# Shaping a minibinder for a putative Bifidobacterium lyase

How does a small protein grip a surface where many of the side chains are short? On this putative lactoylglutathione lyase from Bifidobacterium, the site combines a helix rich in alanine with neighboring strands and a scattering of charged groups. A binder has to cover the nonpolar patches without leaving polar atoms stranded away from water.

Target: MIDHLTLHVRDVARSVAFYSAALEPLCYMVKAHHEPTLGLGARDGTAHADFYLSPAPGGACPPPTHIAFRARDRAQVRAFHRAALAAGGTDNGAPGPRPYHPGYYAAFVLDPDGNNIEAVTDWSHPVDPRGASDPGNPVPAMDRAAATAGATTES

Starting binder, 64 residues: SEERERAERLLRILFFAYEVTRGLKLSKEKQARILASAAEAYARTGDYTETFNRMLRAVRREAR

Backbone model:
Amino acid sequence: MIDHLTLHVRDVARSVAFYSAALEPLCYMVKAHHEPTLGLGARDGTAHADFYLSPAPGGACPPPTHIAFRARDRAQVRAFHRAALAAGGTDNGAPGPRPYHPGYYAAFVLDPDGNNIEAVTDWSHPVDPRGASDPGNPVPAMDRAAATAGATTES
Amino acid sequence: SEERERAERLLRILFFAYEVTRGLKLSKEKQARILASAAEAYARTGDYTETFNRMLRAVRREAR
């Protein structure tokens, strides 16, 4: 498992404003502030932060990357998308099912630096009782050709 | 001293709040409300992380 990730950004204050809003529906909060770095993590009663924001070295922001955060259910995926757009993110894929593997439901937003930020829940999470049921696929068929960054799915 | 350390922690929160609110181009009136709310919360709790998160929630409310 990954213990933590550091994302280098052009403006830490701007990115903290974005991520604190966008990830709040996923129960994230600021956990650590070690100037010039700030860490966010899940509201779990610990001081652990797993997502850090640091200024880009020399002012040169690295090429955009893709990060996916686990959502508990489809409602959290939808709430992430609304919150991230309201915080000034750019829509990169509305909440909806994806063909990557069974039960995959995700939304995508570009952060202030163009990073593709995803919230996702899959077959290991409860589904809406009024929605499509998971047929119980023990070895999910996965479309590996469609498993790229996910930014190409506009439903 | 403890008093100095507490004041330094509050100033770090307020400097960060200033940068965030300026970057979002919030009005001086909205900025003042956010900073005052953060100072009040810190005076009440003495809790850096709680105050920092309250400040960010206030920024979100004022940016709507």
């Amino acid at each position: 498992m990954i213990d933590h990730l550091t994302l280098h950004v052009r403006d830490v204050a701007r990115s903290v404003a974005f991520y604190s809003a966008a990830l709040e529906p996923l129960c994230y909060m600021v956990k650590a502030h070690h100037e010039p770095t700030l860490g966010l993590g899940a509201r779990d009663g610990t001081a652990h932060a797993d997502f850090y924001l640091s200024p880009a070295p020399g002012g040169a922001c690295p090429p955009p990357t893709h990060i996916a955060f686990r959502a508990r259910d489809r409602a959290q995926v939808r709430a992430f998308h609304r919150a991230a757009l309201a915080a000034g993110g750019t829509d990169n894929g509305a909440p909806g099912p994806r063909p990557y593997h069974p039960g995959y439901y995700a939304a995508f937003v570009l952060d202030p630096d163009g990073n593709n930020i995803e919230a996702v829940t899959d077959w290991s999470h409860p589904v809406d009782p009024r929605g499509a049921s998971d047929p119980g696929n023990p070895v999910p068929a996965m479309d590996r050709a469609a498993a790229t960054a996910g930014a190409t799915t506009e439903s | 001293s403890e008093e100095r350390e507490r004041a330094e922690r509050l100033l770090r929160i307020l400097f960060f709040a200033y940068e965030v609110t300026r970057g979002l181009k919030l009005s001086k009136e909205k900025q003042a409300r956010i900073l005052a709310s953060a100072a009040e919360a810190y005076a009440r709790t003495g809790d850096y992380t709680e105050t920092f998160n309250r400040m960010l929630r206030a920024v979100r409310r004022e940016a709507r």

The complexes described here are computer models, and every outcome is a prediction drawn from them rather than a measurement. Each trial alters the template, meaning the best design so far, and is compared with it. Substitutions are always in the binder, whose first and third helices face the target.

## Trial 1: F52M

Phe52, on the third helix, rests against target Val30, His33 and Leu38. With methionine there, predicted affinity is essentially unchanged, and the template stays. Met52 reaches only Val30, and binder Tyr48 loses its hydrogen bond to target His33, but binder Thr49 gains target Val30 and Ala32. The aromatic ring appears dispensable.

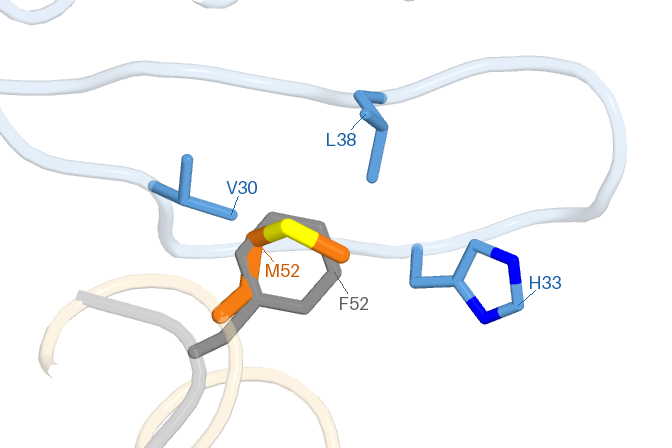
F52M beside target Val30, His33 and Leu38, with the old side chain gray, the new one orange and target residues blue. Only one of the repeated predictions is pictured each time, with dashes for its possible hydrogen bonds; the discussion ignores those that don't recur across predictions.

## Trial 2: F16L

On the first helix, Phe16 touches target Ala13, Val16 and Leu38. Leucine lowers predicted affinity. It keeps Ala13 and Leu38 but misses Val16, so in this template the smaller side chain probably leaves space unfilled.

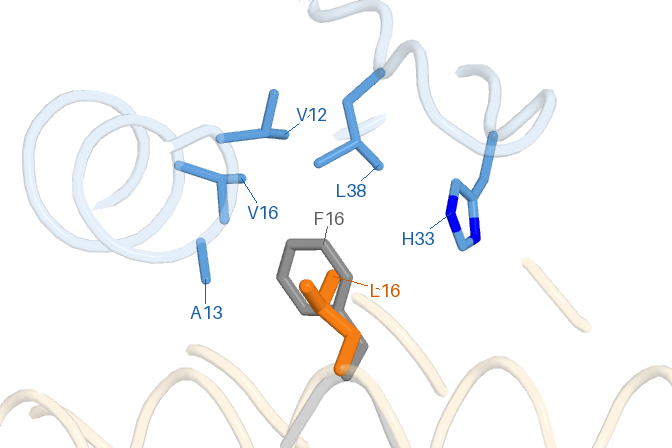
F16L with target Ala13, Val16, His33 and Leu38.

## Trial 3: E19K+L56Q

Glu19 grazes target Ala13, while Leu56 on the third helix sits against target Val16. Predicted affinity falls sharply, and the variant has no reliable placement. A polar amide may suit the valine poorly, though the charge reversal at position 19 could also contribute.

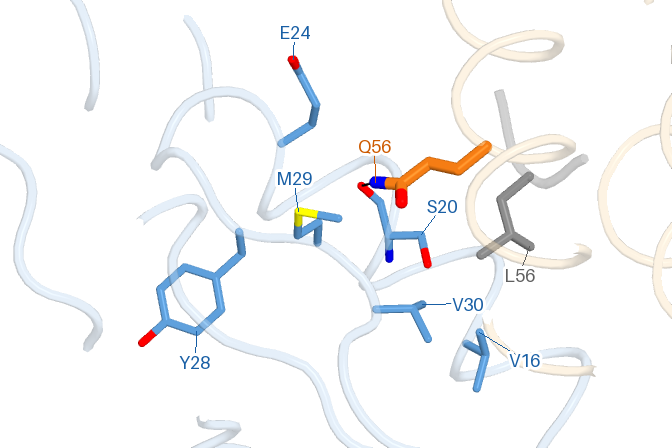
L56Q near target Val16, Ser20 and Val30.

## Trial 4: L24P

Leu24, in the first helix, only brushes target Ala17. The proline variant is inferior by the score. Pro24 makes no lasting target contact, although binder Phe16 picks up target His33. Proline lacks a backbone amide hydrogen and may disturb the helix.

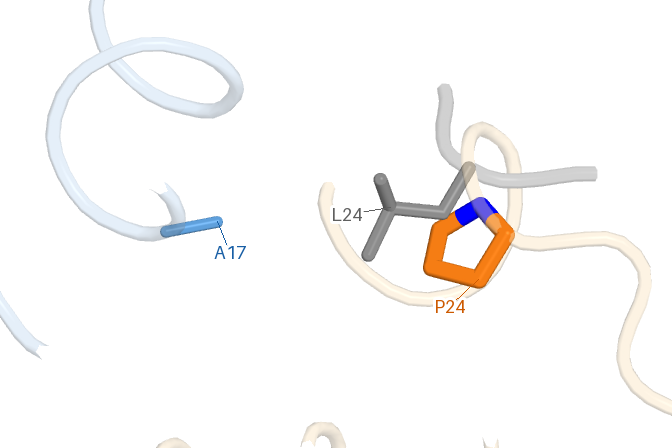
L24P next to target Ala17.

## Trial 5: F16Q+E19R

This pair replaces the ring lying on target Ala13, Val16 and Leu38, along with the glutamate at the edge of Ala13. Predicted affinity decreases steeply.

Yet new polar contacts appear. Gln16 hydrogen-bonds to target Glu35, Arg19 leans on target Ala13 and forms a salt bridge with Asp11, and binder Arg60 pairs with target Glu24. Exposed bonds like these compete with water, and probably cannot repay the loss of the ring's packing and of binder Tyr48's hydrogen bond to target His33.

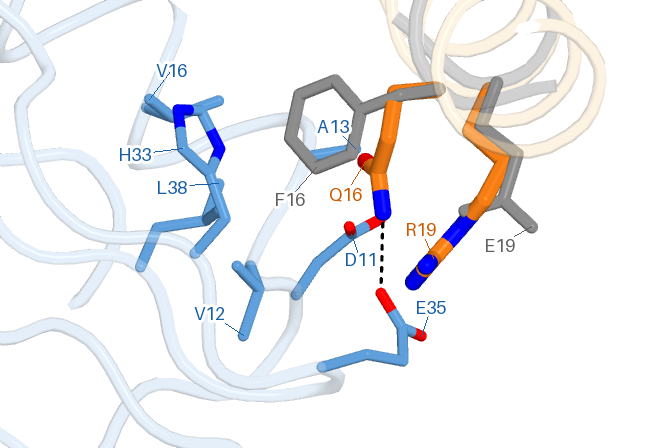
F16Q+E19R among target Asp11, Ala13, Val16, Glu35 and Leu38.

## Trial 6: L56D

Leu56, the partner of target Val16, now changes alone. Aspartate brings a large drop in predicted affinity, and no convincing complex emerges. Stripping water from a carboxylate to press it against valine is likely to be costly.

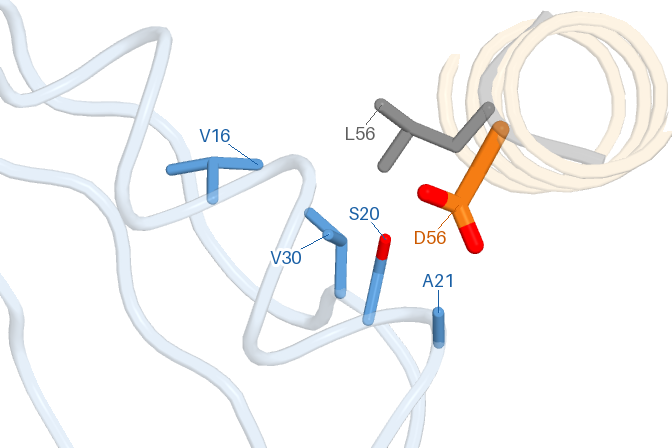
L56D, laid onto the template's pose, with target Val16, Ser20, Ala21 and Val30.

## Trial 7: V20M+N53I+R57E

Binder Val20 touches target Ala13, and Arg57 has no regular partner. Asn53 lies against target Met29 and Val30 and hydrogen-bonds to the Val30 backbone. Predicted affinity falls a long way, leaving the binder's position uncertain. Isoleucine's side chain cannot make that hydrogen bond, a plausible cause that is not separated from the other two substitutions.

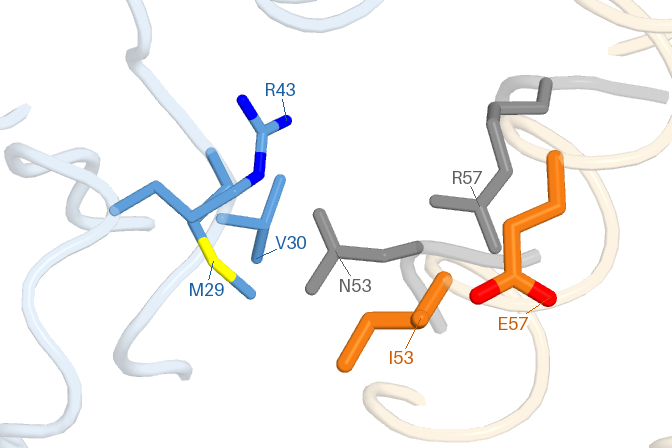
N53I and R57E with target Met29, Val30 and Arg43.

## Trial 8: T49I

Thr49, on the third helix, contacts target Lys31. With isoleucine, predicted affinity rises, and T49I enters the template. Ile49 spreads across target Val30, Lys31 and Ala32. It keeps threonine's branching near the backbone while trading the hydroxyl for more hydrocarbon, which likely covers the strand better.

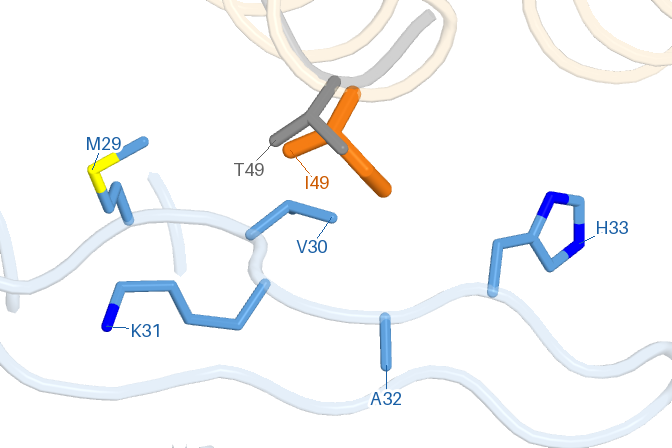
T49I along target Val30, Lys31 and Ala32.

## Trial 9: R60I

In the new template, Arg60 lies along target Ala21 and Glu24 and hydrogen-bonds to the backbone of Ser20. Predicted affinity decreases with isoleucine. Ile60 touches target Ser20 and Ala21 without the hydrogen bond, while binder Phe16 and Leu56 lose target Val12 and Ser20, respectively. Arginine's long stem and polar tip seem to serve this spot better than hydrocarbon alone.

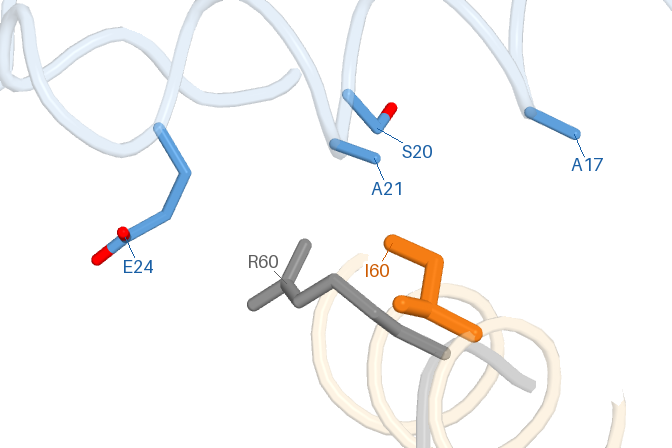
R60I near target Ser20, Ala21 and Glu24.

## Trial 10: I49H+F52M+N53L

All three positions meet target Val30. Ile49 also covers target Lys31 and Ala32, Phe52 reaches His33 and Leu38, and Asn53 touches Met29 and bonds to the Val30 backbone. The variant is far inferior by the score and finds no dependable pose. Since F52M was neutral earlier, suspicion falls on the other two substitutions.

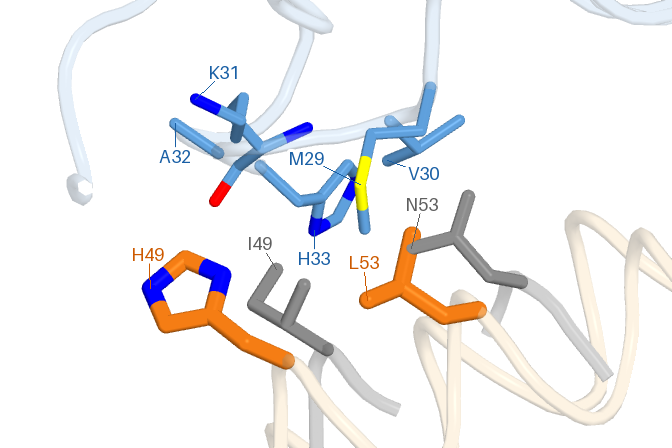
I49H and N53L beside the target stretch from Met29 to His33.

## Trial 11: L24M+L56F+R60N

Leu24 skims target Ala17, Leu56 meets target Val16 and Ser20, and Arg60 spans target Ser20, Ala21 and Glu24. Predicted affinity falls heavily. Met24 has no stable contact, and Asn60 retains only Ala21, losing the backbone bond. Phe56 adds target Ala17 and Val30, but its ring may crowd the interface.

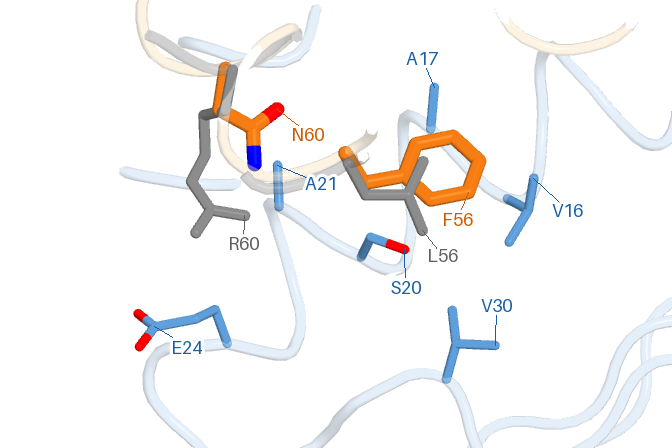
L56F and R60N with target Val16, Ala17, Ser20, Ala21, Glu24 and Val30.

## Trial 12: Y48S+L56Q

Tyr48 both leans on and hydrogen-bonds to target His33; Leu56 covers target Val16 and Ser20. A large decrease in predicted affinity follows. Ser48 preserves both kinds of contact with His33. Gln56 leaves Val16 and bonds to the Ser20 backbone, while binder Arg60 loses that bond and its contact with target Ala21. Glutamine may be displacing a useful partner as well as uncovering the valine, though Y48S is not tested alone.

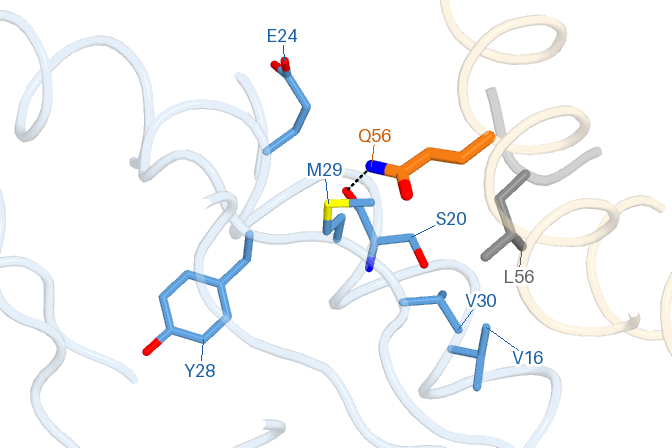
L56Q with target Val16, Ser20, Glu24 and Val30.

## Trial 13: L24Y

Leu24, in light contact with target Ala17, becomes tyrosine. Predicted affinity falls. Tyr24 does settle against Ala17, so the contacts offer no clear explanation.

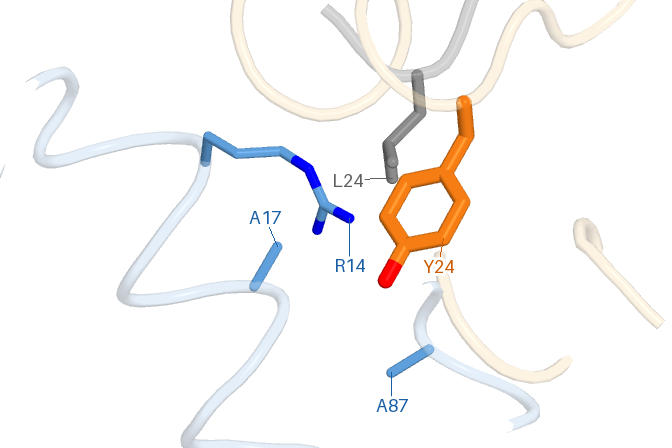
L24Y near target Arg14, Ala17 and Ala87.

## Trial 14: E19L+F52I

Glu19 sits at the fringe of target Ala13, and Phe52 covers target Val30, His33 and Leu38. Predicted affinity increases, and both substitutions join the template.

Leu19 still only grazes Ala13, and Ile52 touches just Val30. Elsewhere, binder Phe16 trades target Val12 for His33, binder Leu24 closes on target Ala17, and binder Arg60 lets go of target Glu24. A smaller residue at 52 may let the first helix settle closer, or removing a charge near target Asp11 may help. Neither substitution is isolated.

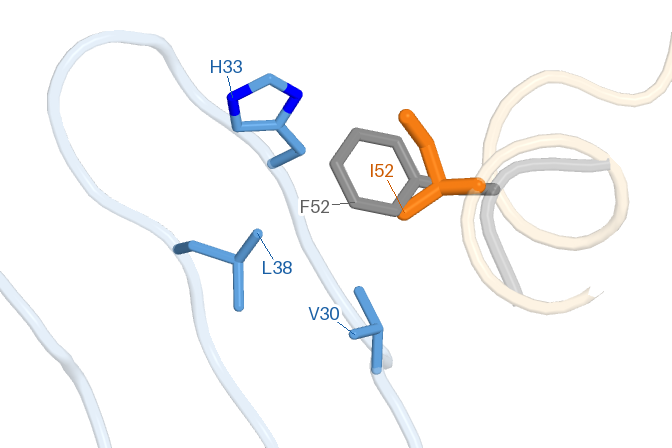
F52I beside target Val30, His33 and Leu38.

## Trial 15: F16N+L24W

Phe16 now contacts target Ala13, Val16, His33 and Leu38, and Leu24 rests on target Ala17. Predicted affinity drops markedly. Neither new side chain holds a target contact, the binder shifts, and its Arg60 loses hydrogen bonding to target Ser20. Removing the nonpolar anchor at 16 is a likely cause, perhaps compounded by tryptophan's bulk.

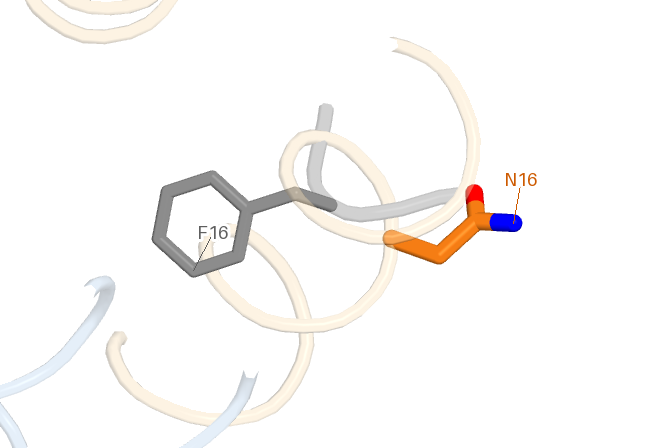
F16N, with the template laid onto the variant's pose and no target residue near enough to draw.

## Trial 16: V20L+I49L+L56F

Binder Val20 meets target Ala13, Ile49 covers target Val30 through Ala32, and Leu56 touches target Val16 and Ser20. The result is much inferior by the score. Leu20 keeps Ala13, but Leu49 loses Val30. Phe56 again adds Ala17 and Val30, while binder Phe16 loses target Val16 and binder Arg60 loses a hydrogen bond to target Ser20. Every substitution is hydrophobic, which points to shape as the problem.

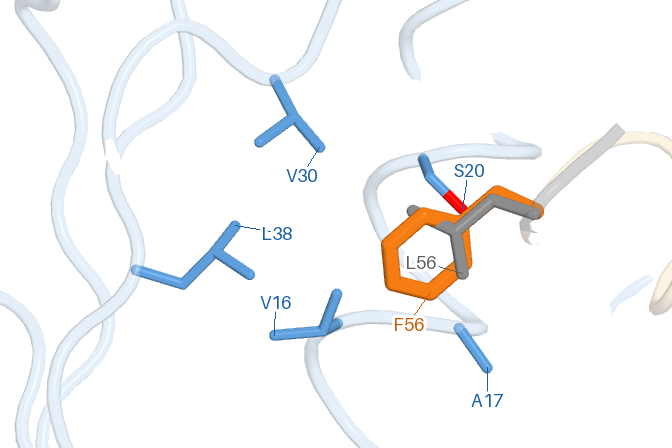
L56F among target Val16, Ala17, Ser20, Val30 and Leu38.

## Trial 17: N53Q

Asn53 nestles against target Met29 and Val30 while bonding to the Val30 backbone. Glutamine is just one methylene longer, and with it predicted affinity falls sharply. The hydrogen bond survives and binder Ile52 gains target His33, but the packing of position 53 on Met29 and Val30 disappears. Asparagine's length seems to permit bonding and close fit together.

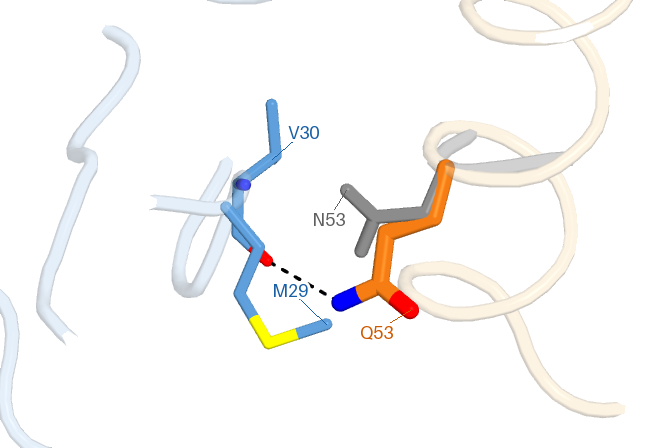
N53Q next to target Met29 and Val30.

## Trial 18: F16L+G23A+D47N

Phe16 lies on target Ala13, Val16, His33 and Leu38. Neither Gly23 in the first helix nor Asp47 in a loop has a steady partner. Predicted affinity rises, and all three substitutions are kept.

Leu16 retains His33 and Leu38, Ala23 reaches target Ala13 and Arg14, and binder Ile52 gains His33. Asn47 remains out of contact. Alanine adds a methyl group and favors helices more than glycine does, so it may contribute. F16L alone lowered predicted affinity in the starting design; here it may fit its altered neighbors, or its companions may outweigh its cost.

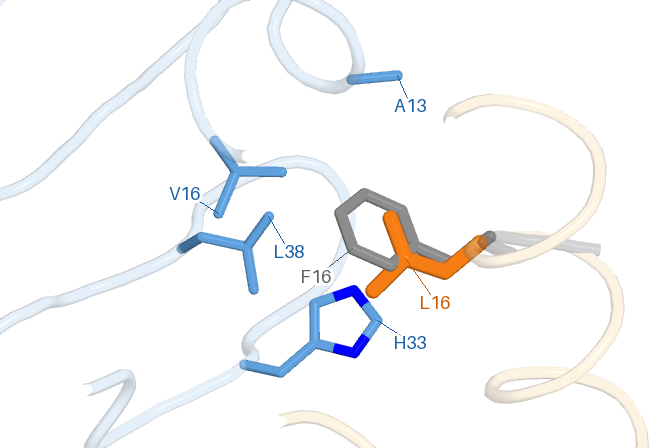
F16L with target Ala13, Val16, His33 and Leu38.

## The final design

The best design overall carries F16L+E19L+G23A+D47N+T49I+F52I. Its predicted affinity is far above that of the start, and its interface is modeled with confidence.

Final binder: SEERERAERLLRILFLAYLVTRALKLSKEKQARILASAAEAYARTGNYIETINRMLRAVRREAR

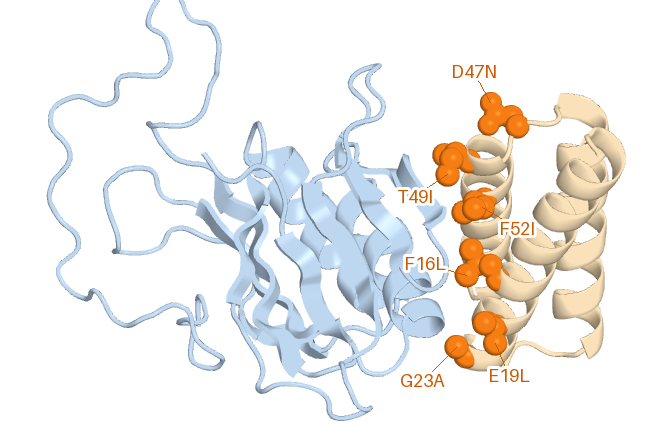
The final complex, with the target pale blue, the binder pale orange and side chains that differ from the start as orange spheres.

## What this target wants

Along the target's strands, the predictions favor closely fitted nonpolar side chains: isoleucine at binder position 49 over target Val30 through Ala32, and a hydrophobic residue at 52, which need not be aromatic. Binder position 16 suits phenylalanine or, in the final setting, leucine against target Leu38. On the target's helix, the favored arrangement has binder Leu56 on Val16, with binder Val20, Ala23 and Leu24 covering Ala13, Arg14 and Ala17.

The favored polar residues both pack and hydrogen-bond. Binder Asn53 engages the backbone of target Val30, and binder Arg60 that of target Ser20. Binder Tyr48 pairs with target His33, though its own contribution is untested.

The predictions argue against polar side chains at binder positions 16 and 56, proline or large rings at 24, and replacing Asn53 or Arg60. Phenylalanine at 56 also looks doubtful, although it appears only in combinations. In these models, extra bulk or a new salt bridge does not appear to make up for a poorer fit.